# Substitutions in a minibinder against a putative OsmC-like protein from Kutzneria

Target, a putative OsmC-like protein from Kutzneria: MTVSVQRVGEGRFVARTASGATVDVGGPGFSPVELLEAALAACAAMTAEQLITRRAGADSTFTVVATGAEAEHEVRGVDVAFDLPADEPLATVVPRAVARACKVSRTVEHGAPVAVHLRPE

Starting minibinder, 93 residues: NKKGEKKVREALKALGEYEKELIEMAKNPKKYAKKFGLSEKEFRNILALAFADLALILADIAIFVKKHLKNERLLKIAERQIETALDMTSKVN

In silico complex, binder last:
Amino acid sequence: MTVSVQRVGEGRFVARTASGATVDVGGPGFSPVELLEAALAACAAMTAEQLITRRAGADSTFTVVATGAEAEHEVRGVDVAFDLPADEPLATVVPRAVARACKVSRTVEHGAPVAVHLRPE
Amino acid sequence: NKKGEKKVREALKALGEYEKELIEMAKNPKKYAKKFGLSEKEFRNILALAFADLALILADIAIFVKKHLKNERLLKIAERQIETALDMTSKVN
């Protein structure tokens, strides 16, 4: 699973998936921290989708908001909140589902090495 | 309330047996998809939905036990079954 980010102008980049989906980065587009926040919110939403739609109906719309706590050198934490009406069964299972099954959330919490290099021939 | 505890105990036993059956089908999705006349993708989606339903039902039971029965043993059984169902929801997809 690979994503490329191509510079297309001064401070402007396009992120692209293998399937051809794109996201603008820099300038009016997403910042790298916003992409991290989007990844966490999307992963949480996708993980909890069936729980929420089963409880609230197949046509339910919902929003997940991820908010990073930035410090000078890093993001210190990310708060992930589901914008849903109060519901005790969902409040019981949704946080647990994300904690157990969201790879992005687990990776951020556990930390993973990041290797940086120039691509060899 | 002994009557409520008996009903919860019986429900958790039945749901636990159902959970084991779903887990067995999740171990062999190609086999069971063919048996039910479904694509493997369709079958995996149905299983994920079934585990999500199970987790929500078990959550209702756990809330009832915590608030009205205050029975730690039954609560632990319900919560363990919730954790298993949630784990399986992601694994089948």
């Amino acid at each position: 699973m690979t994503v490329s980010v191509q510079r297309v102008g001064e401070g402007r980049f396009v992120a692209r998936t293998a399937s051809g989906a794109t996201v603008d980065v820099g300038g009016p587009g997403f910042s790298p921290v916003e992409l991290l926040e989007a990844a966490l919110a999307a992963c949480a939403a996708m993980t909890a989708e069936q729980l929420i739609t089963r409880r609230a109906g197949a046509d339910s719309t919902f929003t997940v908001v991820a908010t990073g706590a930035e410090a000078e050198h890093e993001v210190r934490g990310v708060d992930v909140a589901f914008d849903l009406p109060a519901d005790e069964p969902l409040a019981t299972v949704v946080p647990r589902a994300v904690a157990r099954a969201c790879k992005v959330s687990r990776t951020v919490e556990h930390g993973a090495p990041v290797a940086v290099h120039l691509r060899p021939e | 309330n002994k009557k409520g505890e008996k009903k919860v105990r019986e429900a958790l036993k039945a749901l636990g047996e159902y959970e084991k059956e779903l887990i067995e089908m999740a171990k062999n999705p190609k086999k069971y998809a063919k048996k039910f006349g479904l694509s493997e993708k369709e079958f995996r989606n149905i299983l994920a939905l079934a585990f999500a339903d199970l987790a929500l039902i078990l959550a209702d039971i756990a809330i009832f036990v915590k608030k009205h029965l205050k029975n730690e043993r039954l609560l632990k059984i319900a919560e363990r079954q919730i954790e298993t169902a949630l784990d399986m929801t992601s694994k089948v997809n």

The site lay on target helices and comprised Q50, L51, R54 and R55 in one stretch and E88, P89, L90, T92, V93, R96, A97, R100 and A101 in another. It mixed nonpolar side chains with positively charged arginines. All structures and binding effects described here were predicted by computation, and none was measured experimentally.

The starting sequence, which could not be placed reliably on the target, served as the first working design. Each mutant was made from the current working design and compared with it. Substitution positions refer to the binder.

## 1. Position 49

L to N at position 49, in helix 3, gave a large predicted gain. The binder now adopted a defined pose, with N49 hydrogen-bonded to target Q50 and resting against target R54. An amide probably suited these polar neighbours better than leucine, whose side chain cannot form hydrogen bonds. This mutant became the working design.

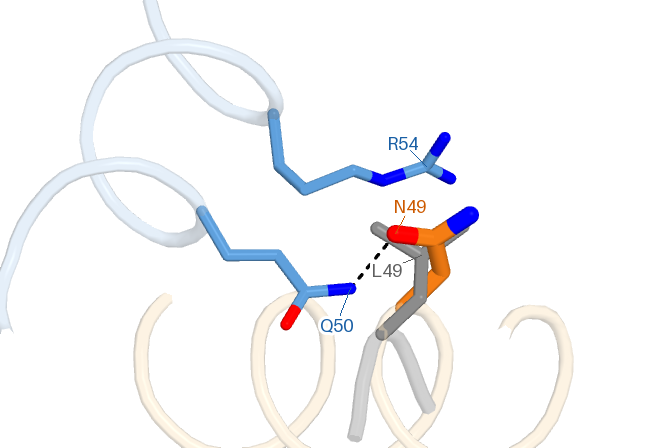
L to N at position 49 with target Q50 and R54, showing the old side chain in gray, the new one in orange and target residues in blue. Throughout, dashed lines are the polar contacts of just the one model drawn; the discussion ignores those that don't recur across predictions.

## 2. Positions 56 and 89

With L to D at position 56 and T to V at position 89, computed binding went down sharply, and no reliable pose remained. Binder L56, in helix 3, had lain against target R54, R55 and P89, whereas binder T89, in helix 4, had only grazed target Q50. Losing the leucine's packing was the likelier cause, although the substitutions were not separated.

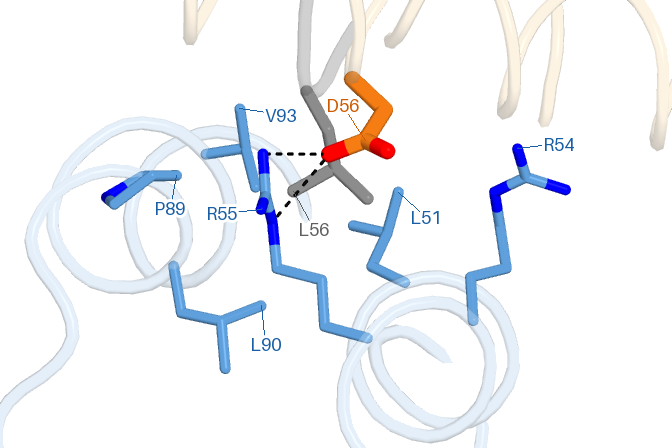
L to D at position 56, with target L51, R54, R55, P89, L90 and V93.

## 3. Position 67

K to L at position 67 produced a predicted loss. The helix 3 lysine had formed a salt bridge with target E88, while leucine found no lasting contact, suggesting that the positive charge mattered. Binder E79 also stopped packing against target R96.

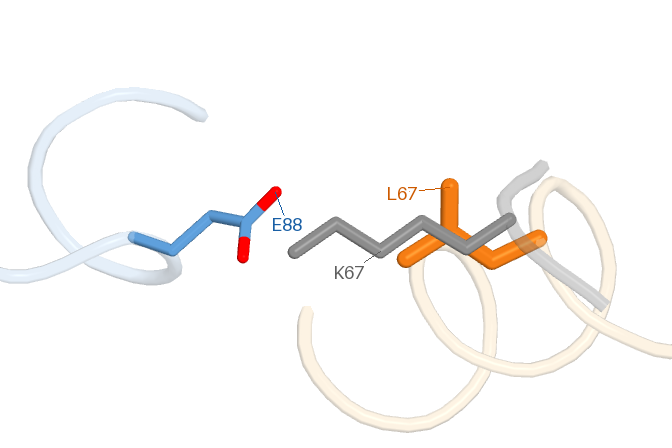
K to L at position 67, with target E88.

## 4. Positions 52 and 89

A to M at position 52 and T to S at position 89 together lowered computed binding. In helix 3, methionine pressed against target Q50, L51 and R54, which alanine had only brushed, while serine lost threonine's faint contact with target Q50. Binder E83 gained a salt bridge to target R96, but binder N49 lost its hydrogen bond, and binder E79 and L86 lost their packing against target R96 and V93, respectively. The bulkier methionine may have shifted the interface.

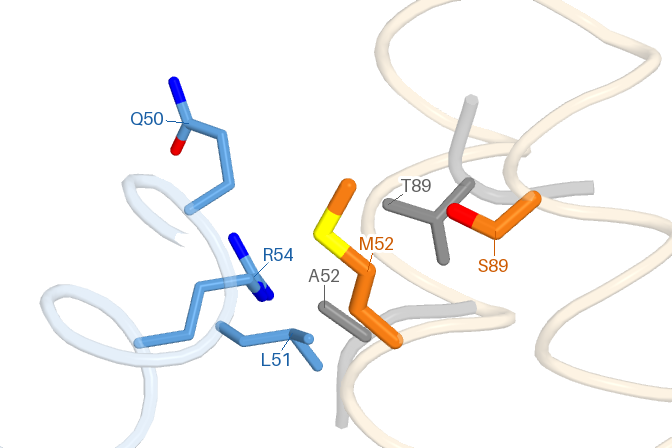
A to M at position 52 and T to S at position 89, with target Q50, L51 and R54.

## 5. Positions 56 and 67

Combining L to K at position 56 with K to H at position 67 brought a large predicted loss. The binder could no longer be placed with confidence. Lysine put a positive charge where leucine had met target R54 and R55, and the mostly neutral histidine was probably a poorer partner for target E88. Either could have contributed.

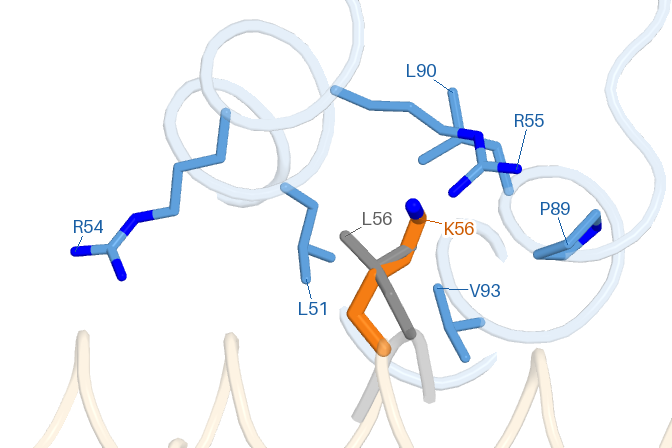
L to K at position 56, with target L51, R54, R55, P89, L90 and V93.

## 6. Positions 55 and 59

After A to Q at position 55 and A to L at position 59, computed binding fell steeply, leaving the pose uncertain. In helix 3, binder A55 had lightly touched target L51 and V93, and binder A59 had sat against target P89 and T92. One or both larger side chains may have lacked room.

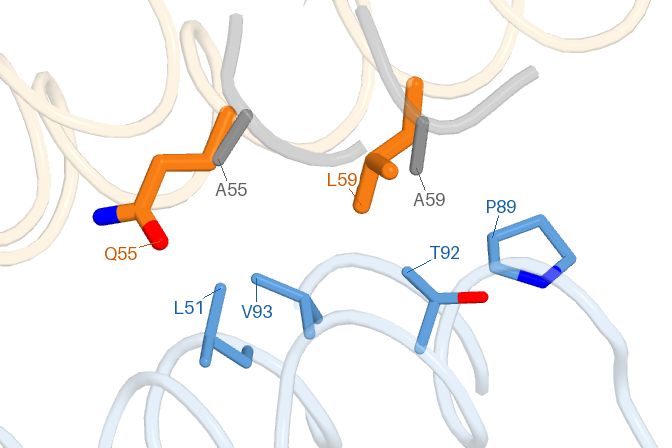
A to Q at position 55 and A to L at position 59, with target L51, P89, T92 and V93.

## 7. Positions 87 and 93

The mutant carrying D to N at position 87 and N to D at position 93 showed a predicted loss. In helix 4, binder N87 lay against target R100 and hydrogen-bonded to it, but lacked the charge for aspartate's salt bridge. At the binder's C terminus, D93 lost the hydrogen bond to target Q50. Binder E79 also lost its packing against target R96. Either substitution could have been responsible.

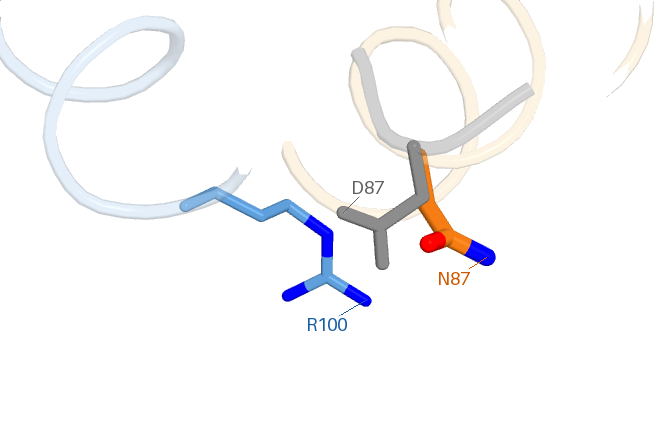
D to N at position 87, with target R100.

## 8. Positions 52 and 59

A to R at position 52 with A to D at position 59 sent computed binding far down, and no dependable pose emerged. Arginine added bulk and positive charge near target R54, while aspartate put a charge where alanine had fitted against target P89 and T92. Crowding, repulsion and charge burial were all plausible causes.

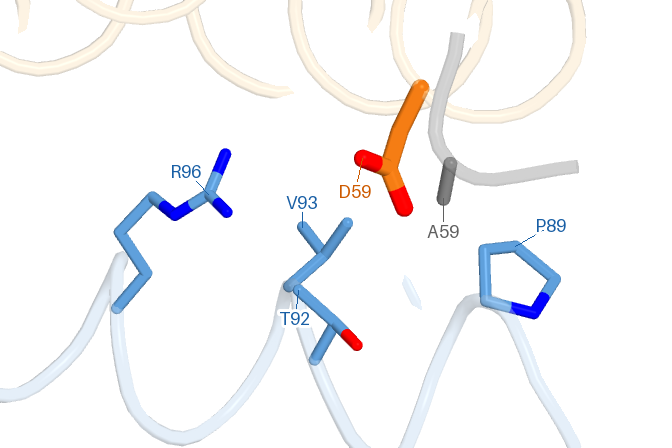
A to D at position 59, with target P89, T92, V93 and R96.

## 9. Positions 58 and 90

L to A at position 58 and S to H at position 90 left computed binding about the same. Position 58, in helix 3, had no persistent target contact with either residue. In helix 4, histidine rested on target A101, which serine had hardly reached. Binder N45, D60 and L86 gained contacts with target Q50, R55 and R100, respectively, while binder E79 lost its packing against target R96. The added contacts brought no net benefit, and the mutant was not kept.

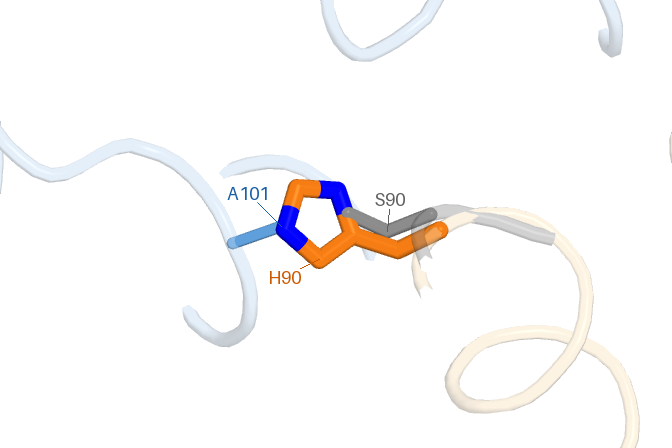
S to H at position 90, with target A101.

## 10. Positions 56 and 79

Pairing L to D at position 56 with E to N at position 79 caused a large predicted loss, with no reliable pose. Binder E79, in helix 4, had packed against target R96 and formed a salt bridge that asparagine could not supply. Aspartate at position 56 had now accompanied a steep drop with different partners, suggesting that nearby target arginines could not compensate for lost nonpolar packing.

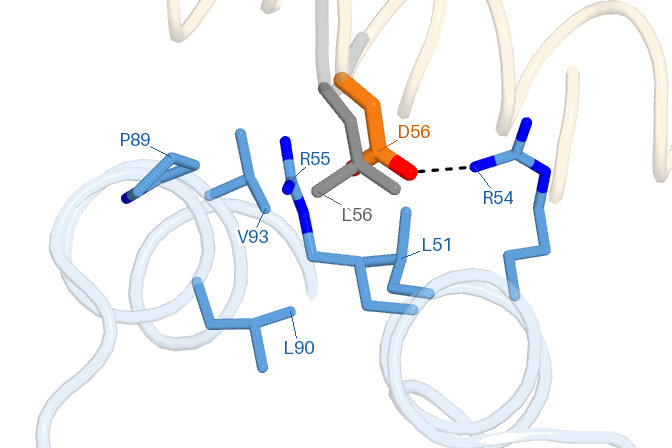
L to D at position 56, with target L51, R54, R55, P89, L90 and V93.

## 11. Positions 50 and 60

With A to P at position 50 and D to E at position 60, both in helix 3, computed binding was essentially unchanged. Neither residue at position 50 engaged the target. Aspartate had only skimmed target P89, whereas the longer glutamate packed against it and formed a salt bridge with target R55. However, binder E79 lost its packing against target R96, and binder N93 its hydrogen bond. Proline, which tends to distort helices, may have offset a benefit. The working design was retained.

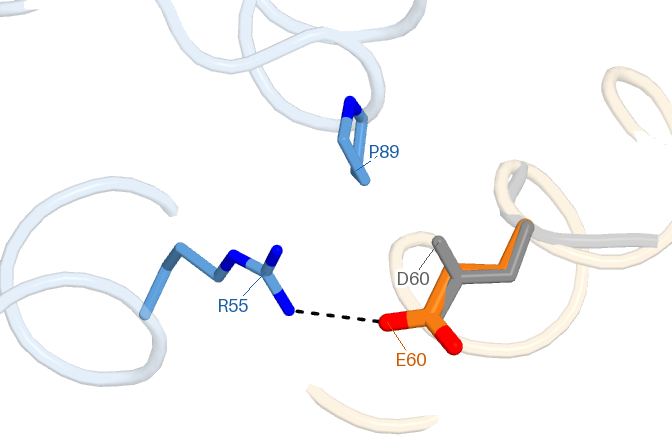
D to E at position 60, with target R55 and P89.

## 12. Position 48

A to H at position 48 resulted in a predicted loss. From helix 3, histidine leaned on target Q50, which alanine had scarcely met, and binder N93 lost its hydrogen bond to that glutamine. The ring may have displaced a more useful interaction than it supplied.

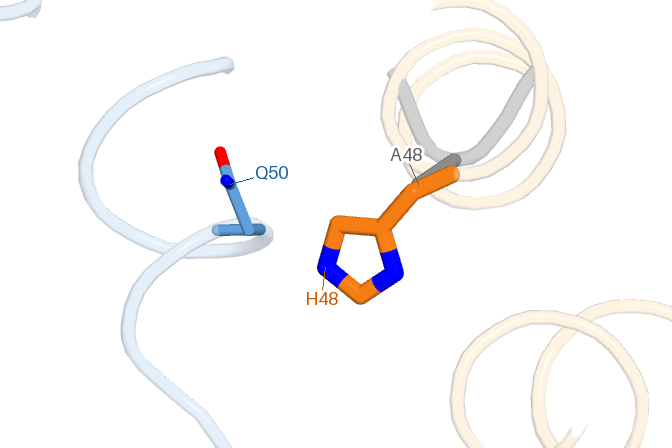
A to H at position 48, with target Q50.

## 13. Positions 25 and 89

M to Q at position 25 and T to I at position 89 yielded a predicted gain. Position 25, in helix 1, had no stable target contact before or after. Isoleucine exchanged threonine's marginal contact with target Q50 for nonpolar packing against target L51, a plausible explanation that was not tested alone. Binder N45 also gained a hydrogen bond to target Q50, and binder A52 settled against target R54. Both substitutions were carried forward.

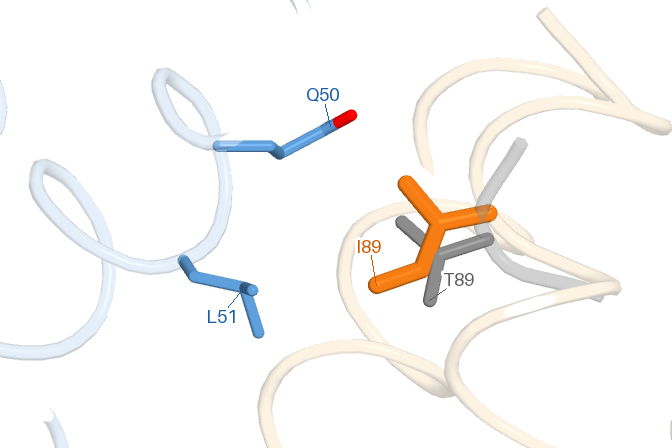
T to I at position 89, with target Q50 and L51.

## 14. Positions 60 and 83

With D to E at position 60 and E to D at position 83, computed binding went up. Binder E60 again replaced a faint contact with packing against target P89 and a salt bridge to target R55. In helix 4, binder E83 had packed against and paired with target R100; D83 kept both interactions and added a salt bridge to target R96. Better charge pairing probably helped, although neither substitution was isolated. Both entered the working design.

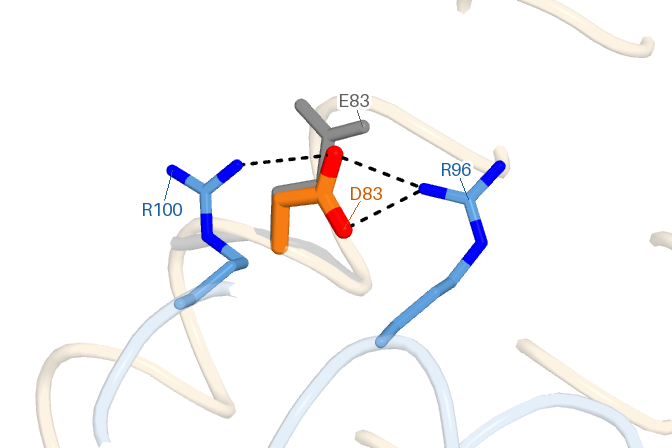
E to D at position 83, with target R96 and R100.

## 15. Positions 49 and 86

N to P at position 49 and L to A at position 86 led to a predicted loss. Proline still met target R54 but lost the hydrogen bond to target Q50. In helix 4, leucine had spanned target L51, R96 and A97, whereas alanine reached only the last. Binder A48, L56 and I82 gained packing, but binder D87 lost its salt bridge and binder N93 its hydrogen bond. The new packing apparently could not offset these losses.

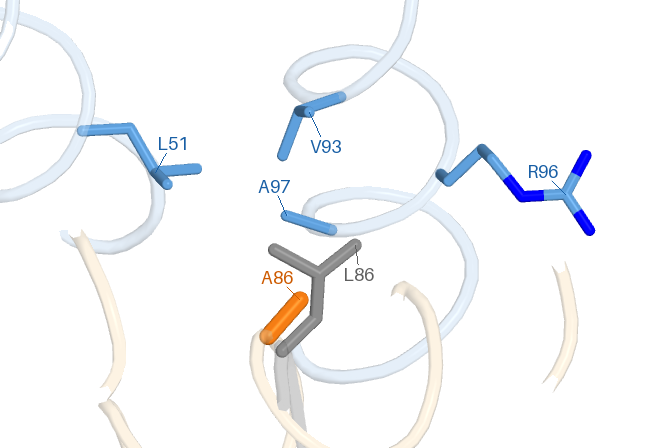
L to A at position 86, with target L51, V93, R96 and A97.

## 16. Positions 52 and 55

Following A to G at position 52 and A to T at position 55, computed binding went down. Glycine gave up alanine's packing against target R54 and only grazed target L51, while threonine made closer contact with target L51 and V93. Binder L56 traded target P89 for target R54, binder I82 reached target V93, and binder N93 lost its hydrogen bond. Both new residues favor helices less than alanine does, which may have contributed.

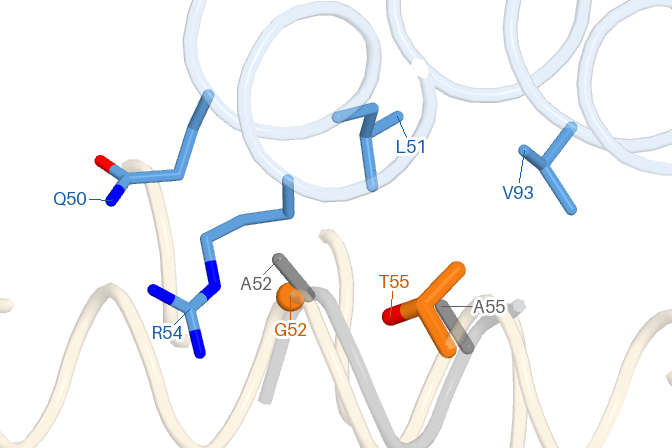
A to G at position 52 and A to T at position 55, with target Q50, L51, R54 and V93.

## Final design and interface preferences

The best design overall was mutant 14: NKKGEKKVREALKALGEYEKELIEQAKNPKKYAKKFGLSEKEFRNILANAFADLALILAEIAIFVKKHLKNERLLKIAERQIDTALDMISKVN

It carried L to N at position 49, M to Q at position 25, T to I at position 89, D to E at position 60 and E to D at position 83. It showed a large predicted gain over the start and a confidently modelled interface.

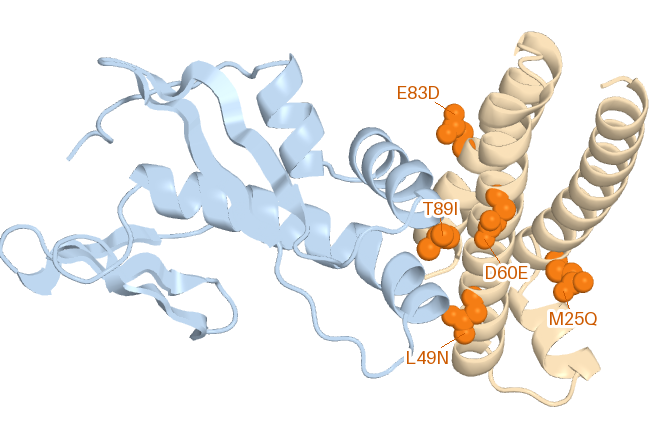
The final complex, with the target in pale blue, the binder in pale orange and side chains that differ from the start as orange spheres.

The predictions favored nonpolar packing from binder helices 3 and 4: L56 against target R55 and P89, I63 against target E88 and P89, and L86 and I89 against target L51. They also favored complementary charges, with binder D53 and E60 facing target R54 and R55, binder E79, D83 and D87 facing target R96 and R100, and binder K67 facing target E88. The amides of binder N49 and N93 hydrogen-bonded to target Q50.

Small alanines were preferred at binder positions 48, 52, 55 and 59. The predictions disfavored a charge at position 56, truncation at position 86, and removal of the charges at positions 67, 79 and 87, although most of this evidence came from paired substitutions. Added bulk tended to lower computed binding when it came at the cost of existing hydrogen bonds.